# Building a minibinder against the helical face of a Eubacteriales integrase

The target was an integrase from Eubacteriales, and the binder was a 68-residue minibinder. The chosen site poses a mixed chemical problem. Target residues I124, F128, V190, V191, F195 and Y198 offer greasy and aromatic surface, but D121, R125, D129, R143, D151 and D197 set charges among them. A binder has to cover the first group without leaving the second unanswered. Every structure and outcome below was computed from predicted models of the interface; none was measured.

Target sequence: MGCATGGGDGVTLSQAFDLFRRQKEIDGLNDNSITTYCRVISLFLDAVGRDLPVSDLTYDSVADYIIFVRRKGVSRATVATYVRNVKIFLRWLDTEERLSFNPLKIKVPKSPKKQVHQYSDSEIRLIFDTVKTTVPWITARNRAIIALMLDSGIRQCEVVGLLQSNIDREKMVMKITGKGAKDRMVSLGVVACQFLDYYLSICPYRDGPQVFYERRGQPITGNCVRVFVNRLQNKLGFELSSHKLRHNFATNYCLDHIRKNGQSDVYNLSILMGHESIETTKRYEHFAHEIVAAEGGISHLDHVWEMG

Starting binder, the first template: MYSRRSSYSSLLLNIFFRFLEEAFKEFRSSSSGSDDNGGSSSDKKKDKKKFKRWKKRAKKYLKRLKKL

Predicted structure:
């Protein structure tokens, strides 16, 4: 019967992480996303102890890790990303092995508010691939929400409040009701409309007045959107939020106008974003100019090569 | 008619077209593997026409975007 050591102490953090990585591979994450998870979470394992039994992990162990990461001299955004990924791992681990503390209580450190962001084409493709669920109409719903936010930059609360009567498919506009019952008209792109209409064509609740529904047939909530977006972020290995999708829209709006016309349209952008301050909107313009300037830079070697 | 093009129009349309193809393949596989619970052949024909319409729309927009 060999129970001399109390049944072997259970799973170590290193063993748990191997299972976590295997699960991400089974879930279909690409190699780059998995590599990012491995790099970030390995730092946690090194700091706490790779051979530590899961049963011995405490909240103080996580707090010490957060202090350690803060002392590395990386940006506050990077600190937040590291702690968020560890929280993801620990939440998963808690479902497999009960932790001695509630991982939901881990507070991700605040990062400076960045009002700018741009996703690459590969990141966009990964977002749409990773958002897949086992329920086809929910997959279509989530893809339509993402497409709409990428295309129009409307707020998450405006997405959840969207009524079918707000959409004019002849004029390709949406009437968006903001705070204080102030309406604005927002362009609806043809492609975003394709995602939306496909979703509605298979949504069981499409005859109701709302656009977006949760699984049981009630109108979708902001929490439902936050949950699926957070779940998606955890699988992606890079930051994703409704705020970042909206920032991405604003940046690309400016880029499109700068590339086509040599200048952005800050006034109309502020209107489309629901009366965003001109000051905030100018931050998107400045970021877009930085991107264009970096693209137009010519290194000495590149110049010599072109002449050659 | 109103036409709006963003930085992502071509990318998103290609993504949408791929997902339509996947959905259509799953529909065809389900129909040939067993008689569908949708019950009647009328419902299956309506669903098949719906997928074909969406596929045609996506291809049409993709061609227009490639010209731009």
């Amino acid at each position: 019967m060999g129970c001399a050591t109390g049944g072997g102490d259970g799973v170590t953090l290193s063993q748990a992480f191997d299972l976590f990585r295997r699960q991400k591979e089974i879930d279909g994450l690409n190699d780059n996303s998995i590599t990012t998870y491995c790099r970030v979470i390995s730092l946690f394992l090194d700091a706490v102890g790779r051979d530590l039994p899961v049963s011995d992990l405490t909240y103080d162990s996580v707090a010490d890790y957060i202090i350690f990461v803060r002392r590395k001299g990386v940006s506050r955004a990077t600190v937040a990303t590291y702690v968020r990924n560890v929280k993801i791992f620990l939440r998963w681990l808690d479902t497999e092995e009960r932790l001695s503390f509630n991982p939901l209580k881990i507070k991700v450190p605040k990062s400076p508010k960045k009002q700018v962001h741009q996703y690459s084409d590969s990141e966009i493709r990964l977002i749409f691939d990773t958002v897949k669920t086992t329920v086809p109409w929910i997959t279509a719903r989530n893809r339509a929400i993402i497409a709409l936010m990428l295309d129009s930059g409307i707020r998450q609360c405006e997405v959840v409040g969207l009524l079918q009567s707000n959409i004019d498919r002849e004029k390709m506009v949406m009437k968006i009701t903001g705070k204080g019952a102030k309406d604005r008209m927002v362009s609806l792109g043809v492609v975003a409309c394709q995602f939306l209409d496909y979703y509605l064509s298979i949504c069981p609740y499409r005859d109701g007045p709302q656009v977006f529904y949760e699984r049981r047939g009630q109108p979708i909530t902001g929490n439902c959107v936050r949950v699926f977006v957070n779940r998606l972020q955890n699988k992606l290995g890079f930051e994703l939020s409704s705020h970042k999708l909206r920032h991405n829209f604003a940046t690309n709006y400016c880029l499109d106008h700068i590339r086509k016309n040599g200048q952005s349209d800050v006034y109309n952008l502020s209107i489309l974003m629901g009366h965003e301050s001109i000051e905030t909107t100018k931050r998107y313009e400045h970021f877009a100019h930085e991107i264009v300037a970096a693209e137009g830079g010519i290194s000495h070697l590149d110049h010599v090569w072109e002449m050659g | 008619m109103y036409s709006r093009r963003s930085s992502y129009s071509s990318l998103l349309l290609n993504i949408f077209f791929r997902f339509l193809e996947e959905a259509f393949k799953e529909f065809r596989s389900s129909s040939s593997g067993s008689d569908d619970n949708g019950g009647s052949s009328s419902d299956k024909k309506k669903d098949k026409k719906k997928f074909k319409r969406w596929k045609k729309r996506a291809k049409k927009y993709l061609k227009r975007l490639k010209k731009l």

The binder places an N-terminal loop and two helices against the site. Helix 1 carries Y8 through E26, and helix 2 includes positions 50 to 61.

## Helix 1 against the target's helices

The first variant combined three edits in helix 1: L to F at position 11, L to I at position 20 and A to L at position 23. Together they were expected to reduce affinity. In the template, L11 packed against target D121, I124 and R125, L20 lay on Y198, and A23 made only slight contact with Y198. The variant's placement was not predicted with confidence, so its contacts cannot explain the loss. One possibility is that the larger F11 ring fitted poorly where leucine had sat. The template stayed unchanged.

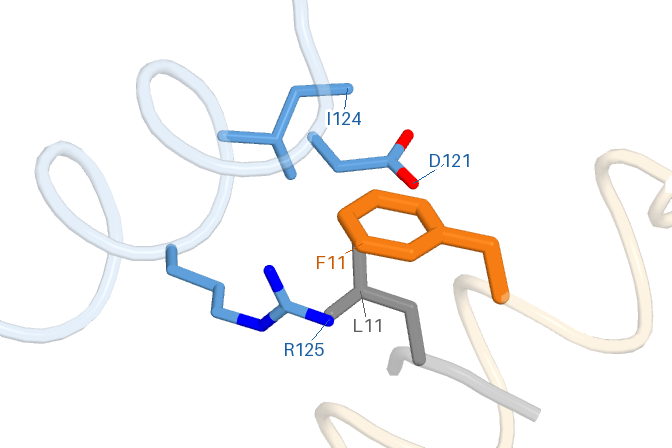
L to F at position 11, with the old side chain in gray, the new one in orange and target residues D121, I124 and R125 in blue. Dashes in these pictures mark polar contacts in a single prediction; the text goes by what most predictions agree on, which may be fewer bonds.

## Position 54 on helix 2

The next variant changed R to F at position 5, in the loop, and W to F at position 54, on helix 2. The pair was predicted to enhance affinity. Neither R5 nor F5 held a steady target contact. W54 had packed on Q194, D197 and Y198; F54 kept D197 and Y198, and exchanged Q194 for S201. The smaller ring may have suited this patch better, though F5 was not tested separately. Both edits were carried forward.

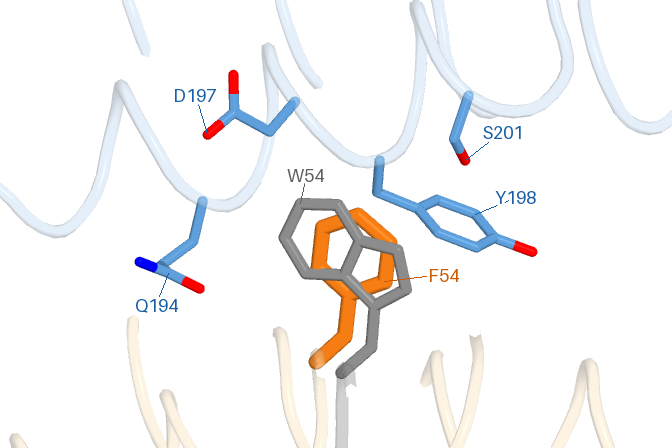
W to F at position 54, with target residues Q194, D197, Y198 and S201.

From this template, F to W at position 19 was joined with F to H at position 54. Affinity was expected to fall. W19 kept R143 but left F128, reaching A140, F195 and Y198 instead. H54 retained D197 and Y198 and gained a hydrogen bond to S201, while the binder's R18 lost its salt bridge with target D129. That lost charge pairing may have outweighed the new contacts. The template kept F19 and F54.

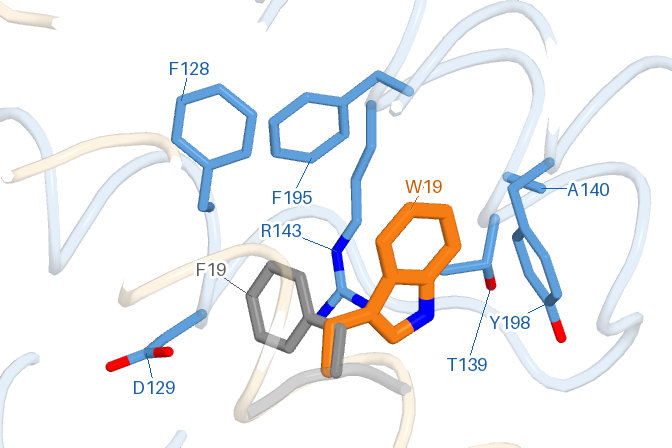
F to W at position 19, with target residues including F128, D129, R143, F195 and Y198.

## The hydrophobic run of helix 1

Three edits came next: S to N at position 7, L to I at position 12 and F to S at position 16. This variant was expected to reduce affinity greatly. S7 had hydrogen-bonded to D256 through both backbone and side chain, L12 had packed on F128 and V191, and F16 had covered Q194, F195 and Y198. No reliable new contacts could be read from the model. Serine is small and polar, so losing the F16 ring probably hurt, but the edits were not separated. None was kept.

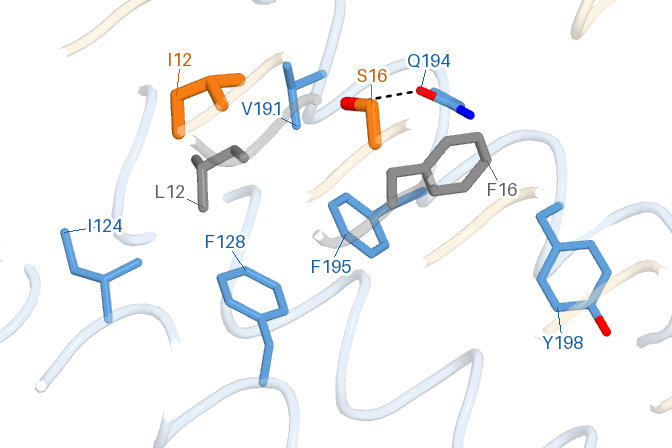
L to I at position 12 and F to S at position 16, with target residues I124, F128, V191, Q194, F195 and Y198.

Another variant placed M at both position 11 and position 12, replacing leucine each time. It, too, was expected to reduce affinity. The template's leucines touched D121, I124 and R125 from position 11, and F128 and V191 from position 12. Methionine is also hydrophobic, but its longer, more flexible chain may have filled these places less well. The uncertain pose leaves that untested, and both leucines remained.

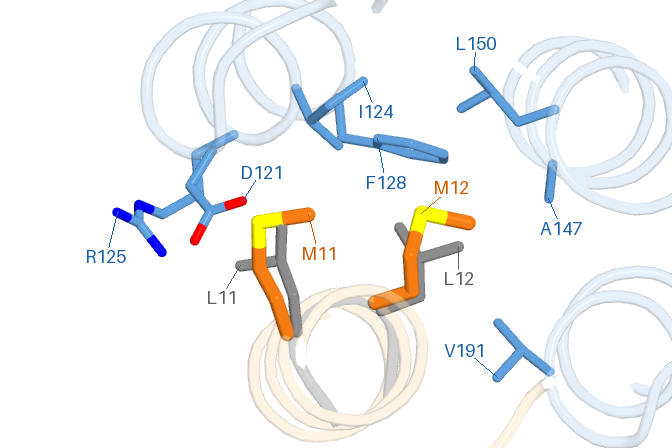
L to M at positions 11 and 12, with target residues including D121, I124, R125, F128 and V191.

The following variant carried S to Y at position 3, L to I at position 13 and I to F at position 15. A large drop in affinity was predicted. S3 had made only light contact with M172 and V190, L13 had packed on V191, and I15 had lain against R125 and F128. The bulkier F15 may have crowded its neighbors, but the modelled placement was too uncertain to show it. The template was retained.

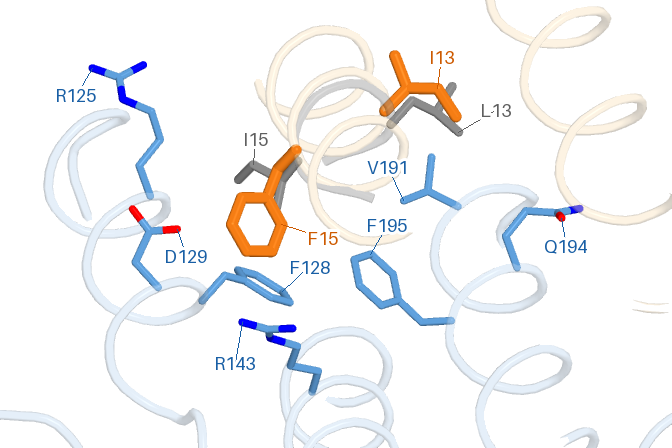
L to I at position 13 and I to F at position 15, with target residues including R125, F128, V191 and F195.

## Y8 and the loop before it

At the start of helix 1, Y became N at position 8 and S became W at position 9; on helix 2, F became W at position 54. The combination was expected to reduce affinity. Y8 had been unusually busy: its side chain hydrogen-bonded to the backbone of Y119 and to N248 and N252, and it also packed on I124, N248 and N252. Asparagine lacks the aromatic ring, a likely cost. S9 had only grazed V191. With no dependable pose, the three effects could not be divided, and all three edits were dropped.

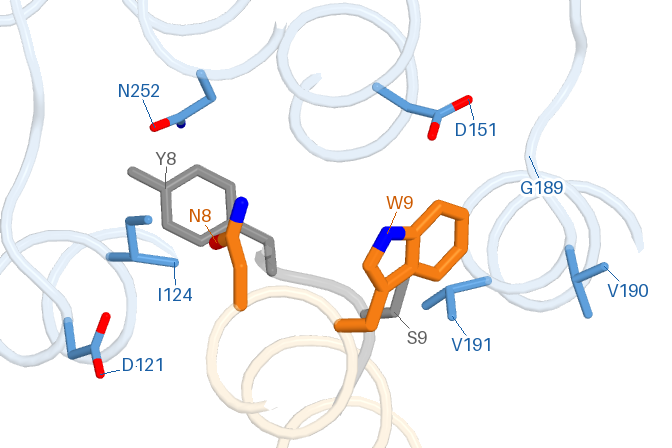
Y to N at position 8 and S to W at position 9, with target residues including D121, I124, V191 and N252.

A milder variant paired S to T at position 6 with K to S at position 67. Predicted affinity was essentially unchanged. S6 had lightly touched D151 and D256, and T6 kept only the slight D256 contact. Position 67, on helix 2, had no steady target contact before or after. Edits with so little contact at stake would be expected to matter little. The template stood.

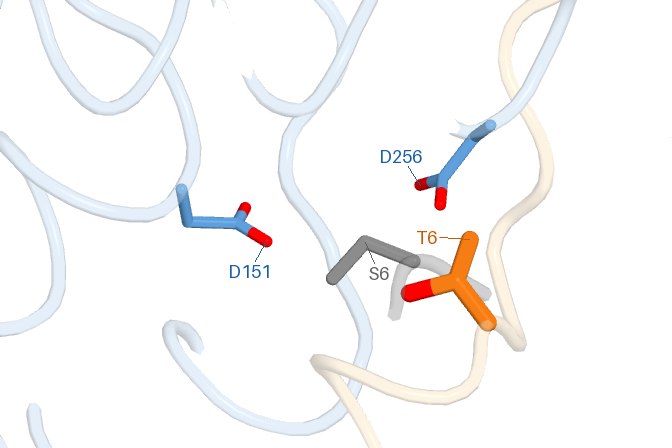
S to T at position 6, with target residues D151 and D256.

Next, S to R at position 7 was tested with R to K at position 57. Again, no meaningful change in affinity was predicted. R7 gave up both S7 hydrogen bonds to D256, gained one to N252, and sat near the like-charged R259. K57 still packed on Q194 but lost the salt bridge that R57 had made with D197. The gain and the losses may have roughly balanced. Neither edit was carried forward.

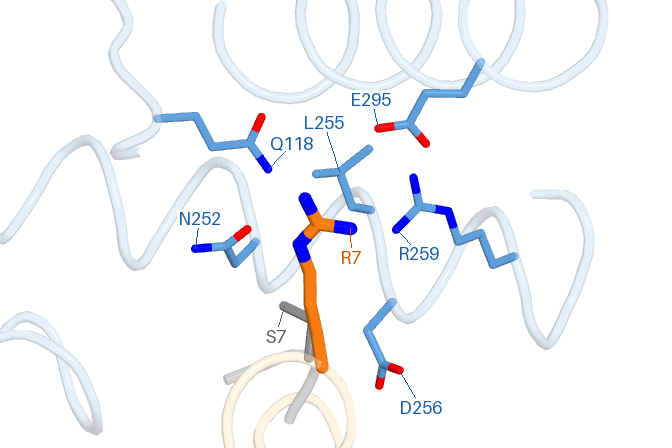
S to R at position 7, with target residues including N252, D256 and R259.

## The center of helix 1 and its charged edge

L to F at position 12 and R to N at position 18 were then combined, and affinity was expected to decline. F12 held V191 and gained I124 and L150, but lost F128. N18 made no steady contact, whereas R18 had formed a salt bridge with D129. Nearby, I15 gained I124, while F19 gained A140 and Y198 but lost F128. Neutral asparagine could not replace arginine's charge, a plausible reason for the decline. Both original residues stayed.

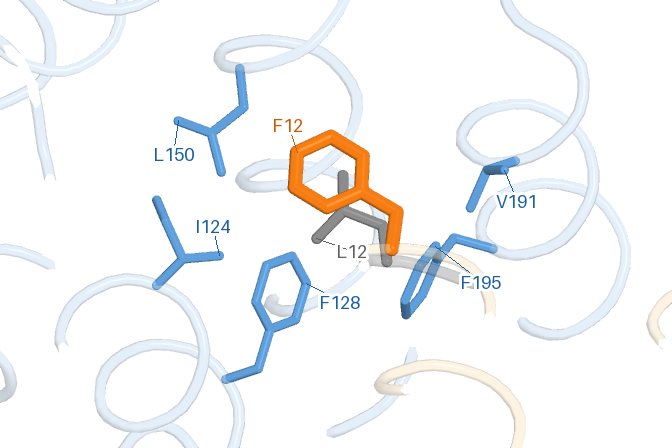
L to F at position 12, with target residues I124, F128, L150, V191 and F195.

Tyrosine was then placed at positions 12 and 54, replacing L and F. This pair was expected to reduce affinity. L12 had packed on F128 and V191, and F54 on D197, Y198 and S201. Each edit added a polar hydroxyl to a side chain that had worked mainly through packing, which may have been unfavorable. The pose was not confident enough to test that reading, and the template did not change.

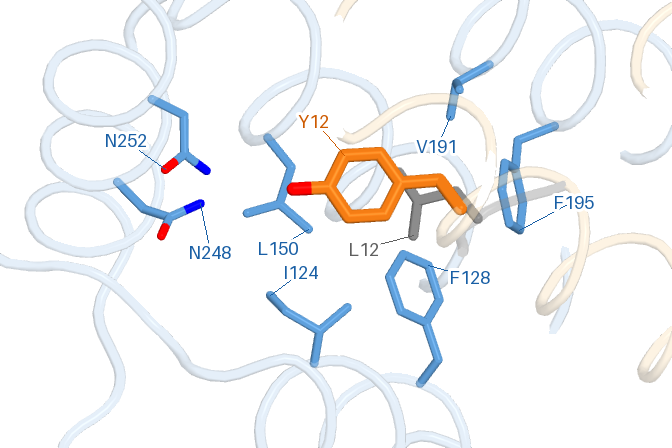
L to Y at position 12, with target residues including I124, F128, L150, V191 and F195.

Another variant joined R to W at position 4, F to V at position 19 and L to F at position 20. It was predicted to reduce affinity severely. R4, in the loop, had brushed G189 and V190; F19 had packed on F128 and R143, and L20 on Y198. Valine is much smaller than phenylalanine, so F19's coverage was probably reduced. The new contacts remained unclear, and all three edits were set aside.

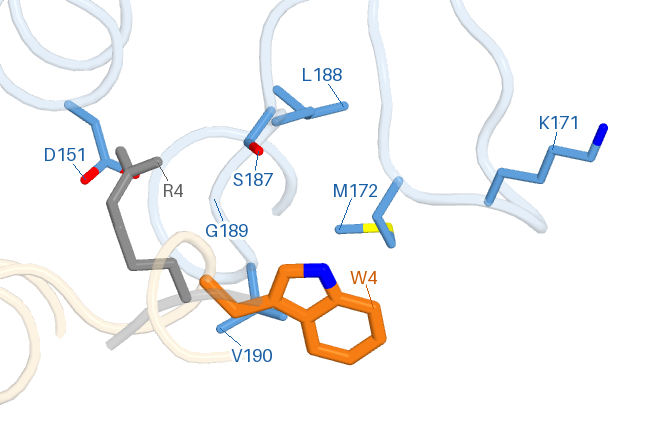
R to W at position 4, with target residues including D151, M172, S187, G189 and V190.

Y to S at position 8, S to I at position 9 and I to K at position 15 made up the next variant. A large loss of affinity was expected. S8 could not supply Y8's ring, and K15 put a positive charge where I15 had packed on F128 and the positively charged R125. Repulsion there is a reasonable inference, but the uncertain model could not confirm it. The template held.

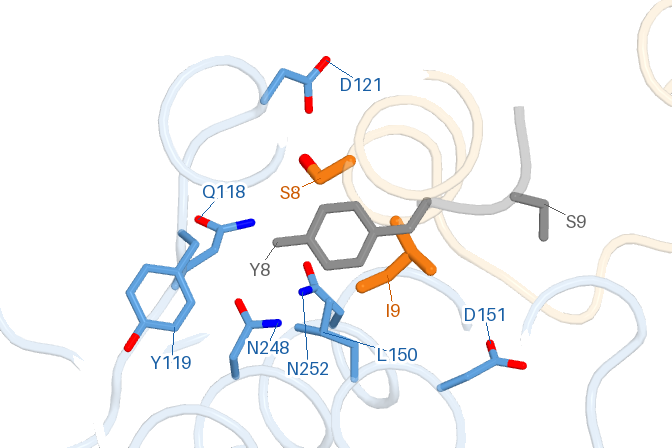
Y to S at position 8 and S to I at position 9, with the variant laid onto the earlier design's pose and target residues including Y119, D121, N248 and N252.

## From the loop to helix 2

S to N at position 6, I to M at position 15 and F to Y at position 51 were introduced together. This variant was expected to enhance affinity. N6 formed a hydrogen bond to D151, which may have helped. M15 kept I15's contacts with R125 and F128, and Y51 kept F51's contact with Y198. F19 also reached F195, and the backbone of F54 hydrogen-bonded to Q194. In exchange, S7 lost its bonds to D256 and Y8 its packing on N252. All three edits entered the template.

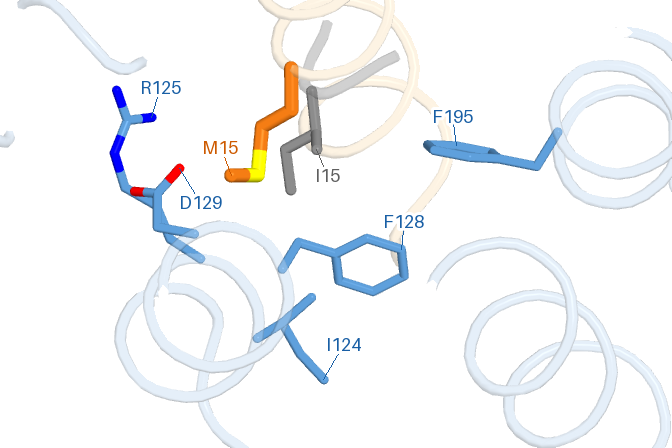
I to M at position 15, with target residues I124, R125, F128, D129 and F195.

On that template, R to Y at position 4, S to M at position 9 and Y to L at position 51 were combined. Affinity was expected to fall sharply. R4 had by now formed a salt bridge with D151, hydrogen bonds to S187 and a backbone pairing with V190; Y4 held no steady contact. M9 packed on V191 and L51 stayed on Y198, but F5 lost V190 and F54 its backbone bond to Q194. Losing arginine's charge beside D151 probably contributed. The template was kept.

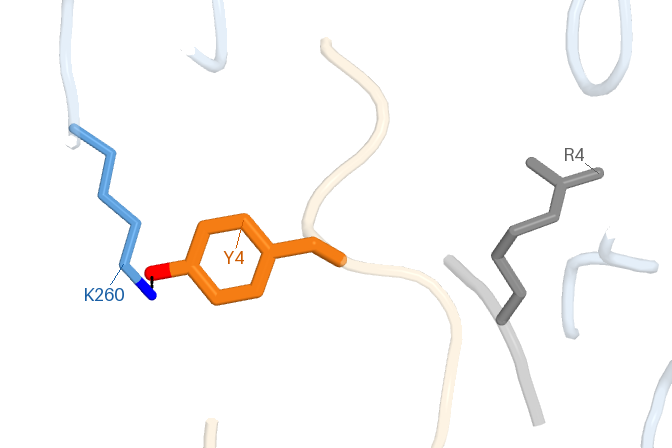
R to Y at position 4, with the old binder laid onto the new pose and target residue K260.

S to R at position 7 was then tried again, now with K to M at position 50 and K to A at position 67. The combination was predicted to enhance affinity. R7 formed a salt bridge with D121 and packed on N252, which S7 had only lightly met. M50 packed on S201 and I202, replacing K50's hydrogen bond to the S201 backbone. Position 67 still had no steady contact. The opposite charges of R7 and D121 offer a likely reason, though M50 may have contributed. All three edits were carried forward.

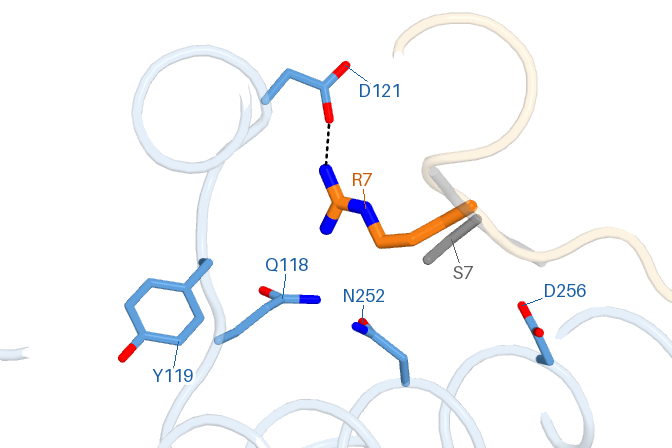
S to R at position 7, with target residues Q118, Y119, D121, N252 and D256.

Y to F at position 8 was paired with F to A at position 54. A large reduction in affinity was expected. F8 still packed on I124 and gained L150, but without a hydroxyl it lost the hydrogen bonds to N248, N252 and the Y119 backbone. A54 kept only Y198. N6 also lost its bond to D151. Less polar bonding at position 8 and less packing at position 54 both fit the decline, but their shares are unknown. The template remained as it was.

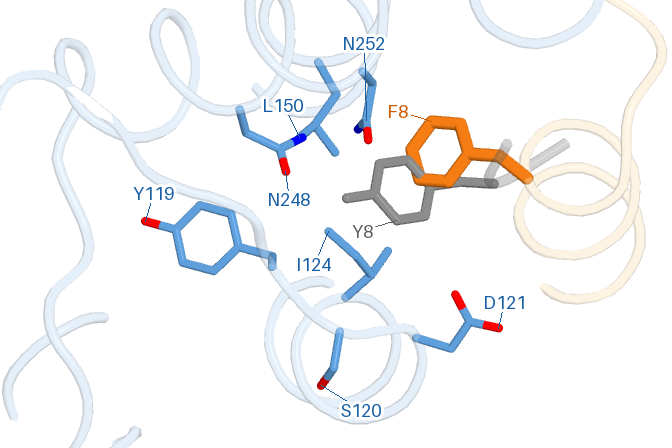
Y to F at position 8, with target residues including Y119, I124, L150, N248 and N252.

## The best predicted design

The best design was the template carrying R7, M50 and A67, along with the earlier F5, N6, M15, Y51 and F54. Its predicted affinity was far better than that of the starting binder.

Final sequence: MYSRFNRYSSLLLNMFFRFLEEAFKEFRSSSSGSDDNGGSSSDKKKDKKMYKRFKKRAKKYLKRLKAL

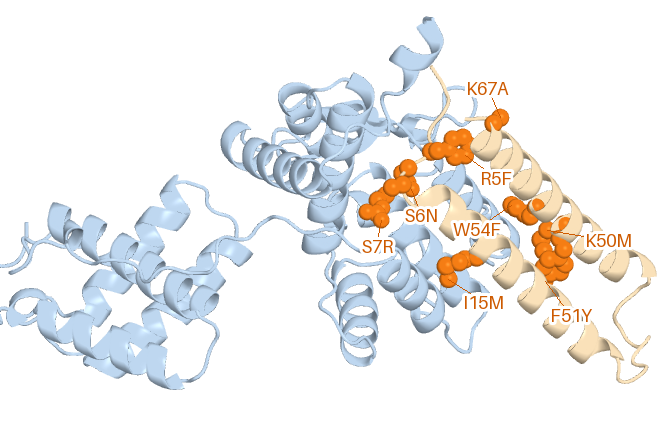
The whole final complex, with the target in pale blue, the binder in pale orange and the side chains that differ from the start as orange spheres.

## What this target wants from a binder

The predictions favor a greasy helix 1 with charged and polar residues at its edges. Leucines at 11, 12, 13 and 20 and phenylalanines at 16 and 19 covered the target's hydrophobic patches, and every variant that replaced one fared worse. Because those edits came in groups, the cost of each is uncertain. Position 15 accepted methionine in a favorable combination; variants with phenylalanine or lysine there did poorly.

Y8 appears to need both its ring and its hydroxyl, since variants with N, S or F all lost ground. Position 54 favored phenylalanine: variants with W, H, Y or A there ranked lower. In the loop, arginine at 4 suited D151 and the strand at S187, while N6 could also bond D151. R7 looked useful when it met D121, but not when it sat near R259. R18 is best kept opposite D129.

The predictions advise against adding positive charge beside R125, shrinking the aromatic contacts, or giving up charge pairs for neutral side chains. Position 67, which touched nothing steadily, offers little to gain.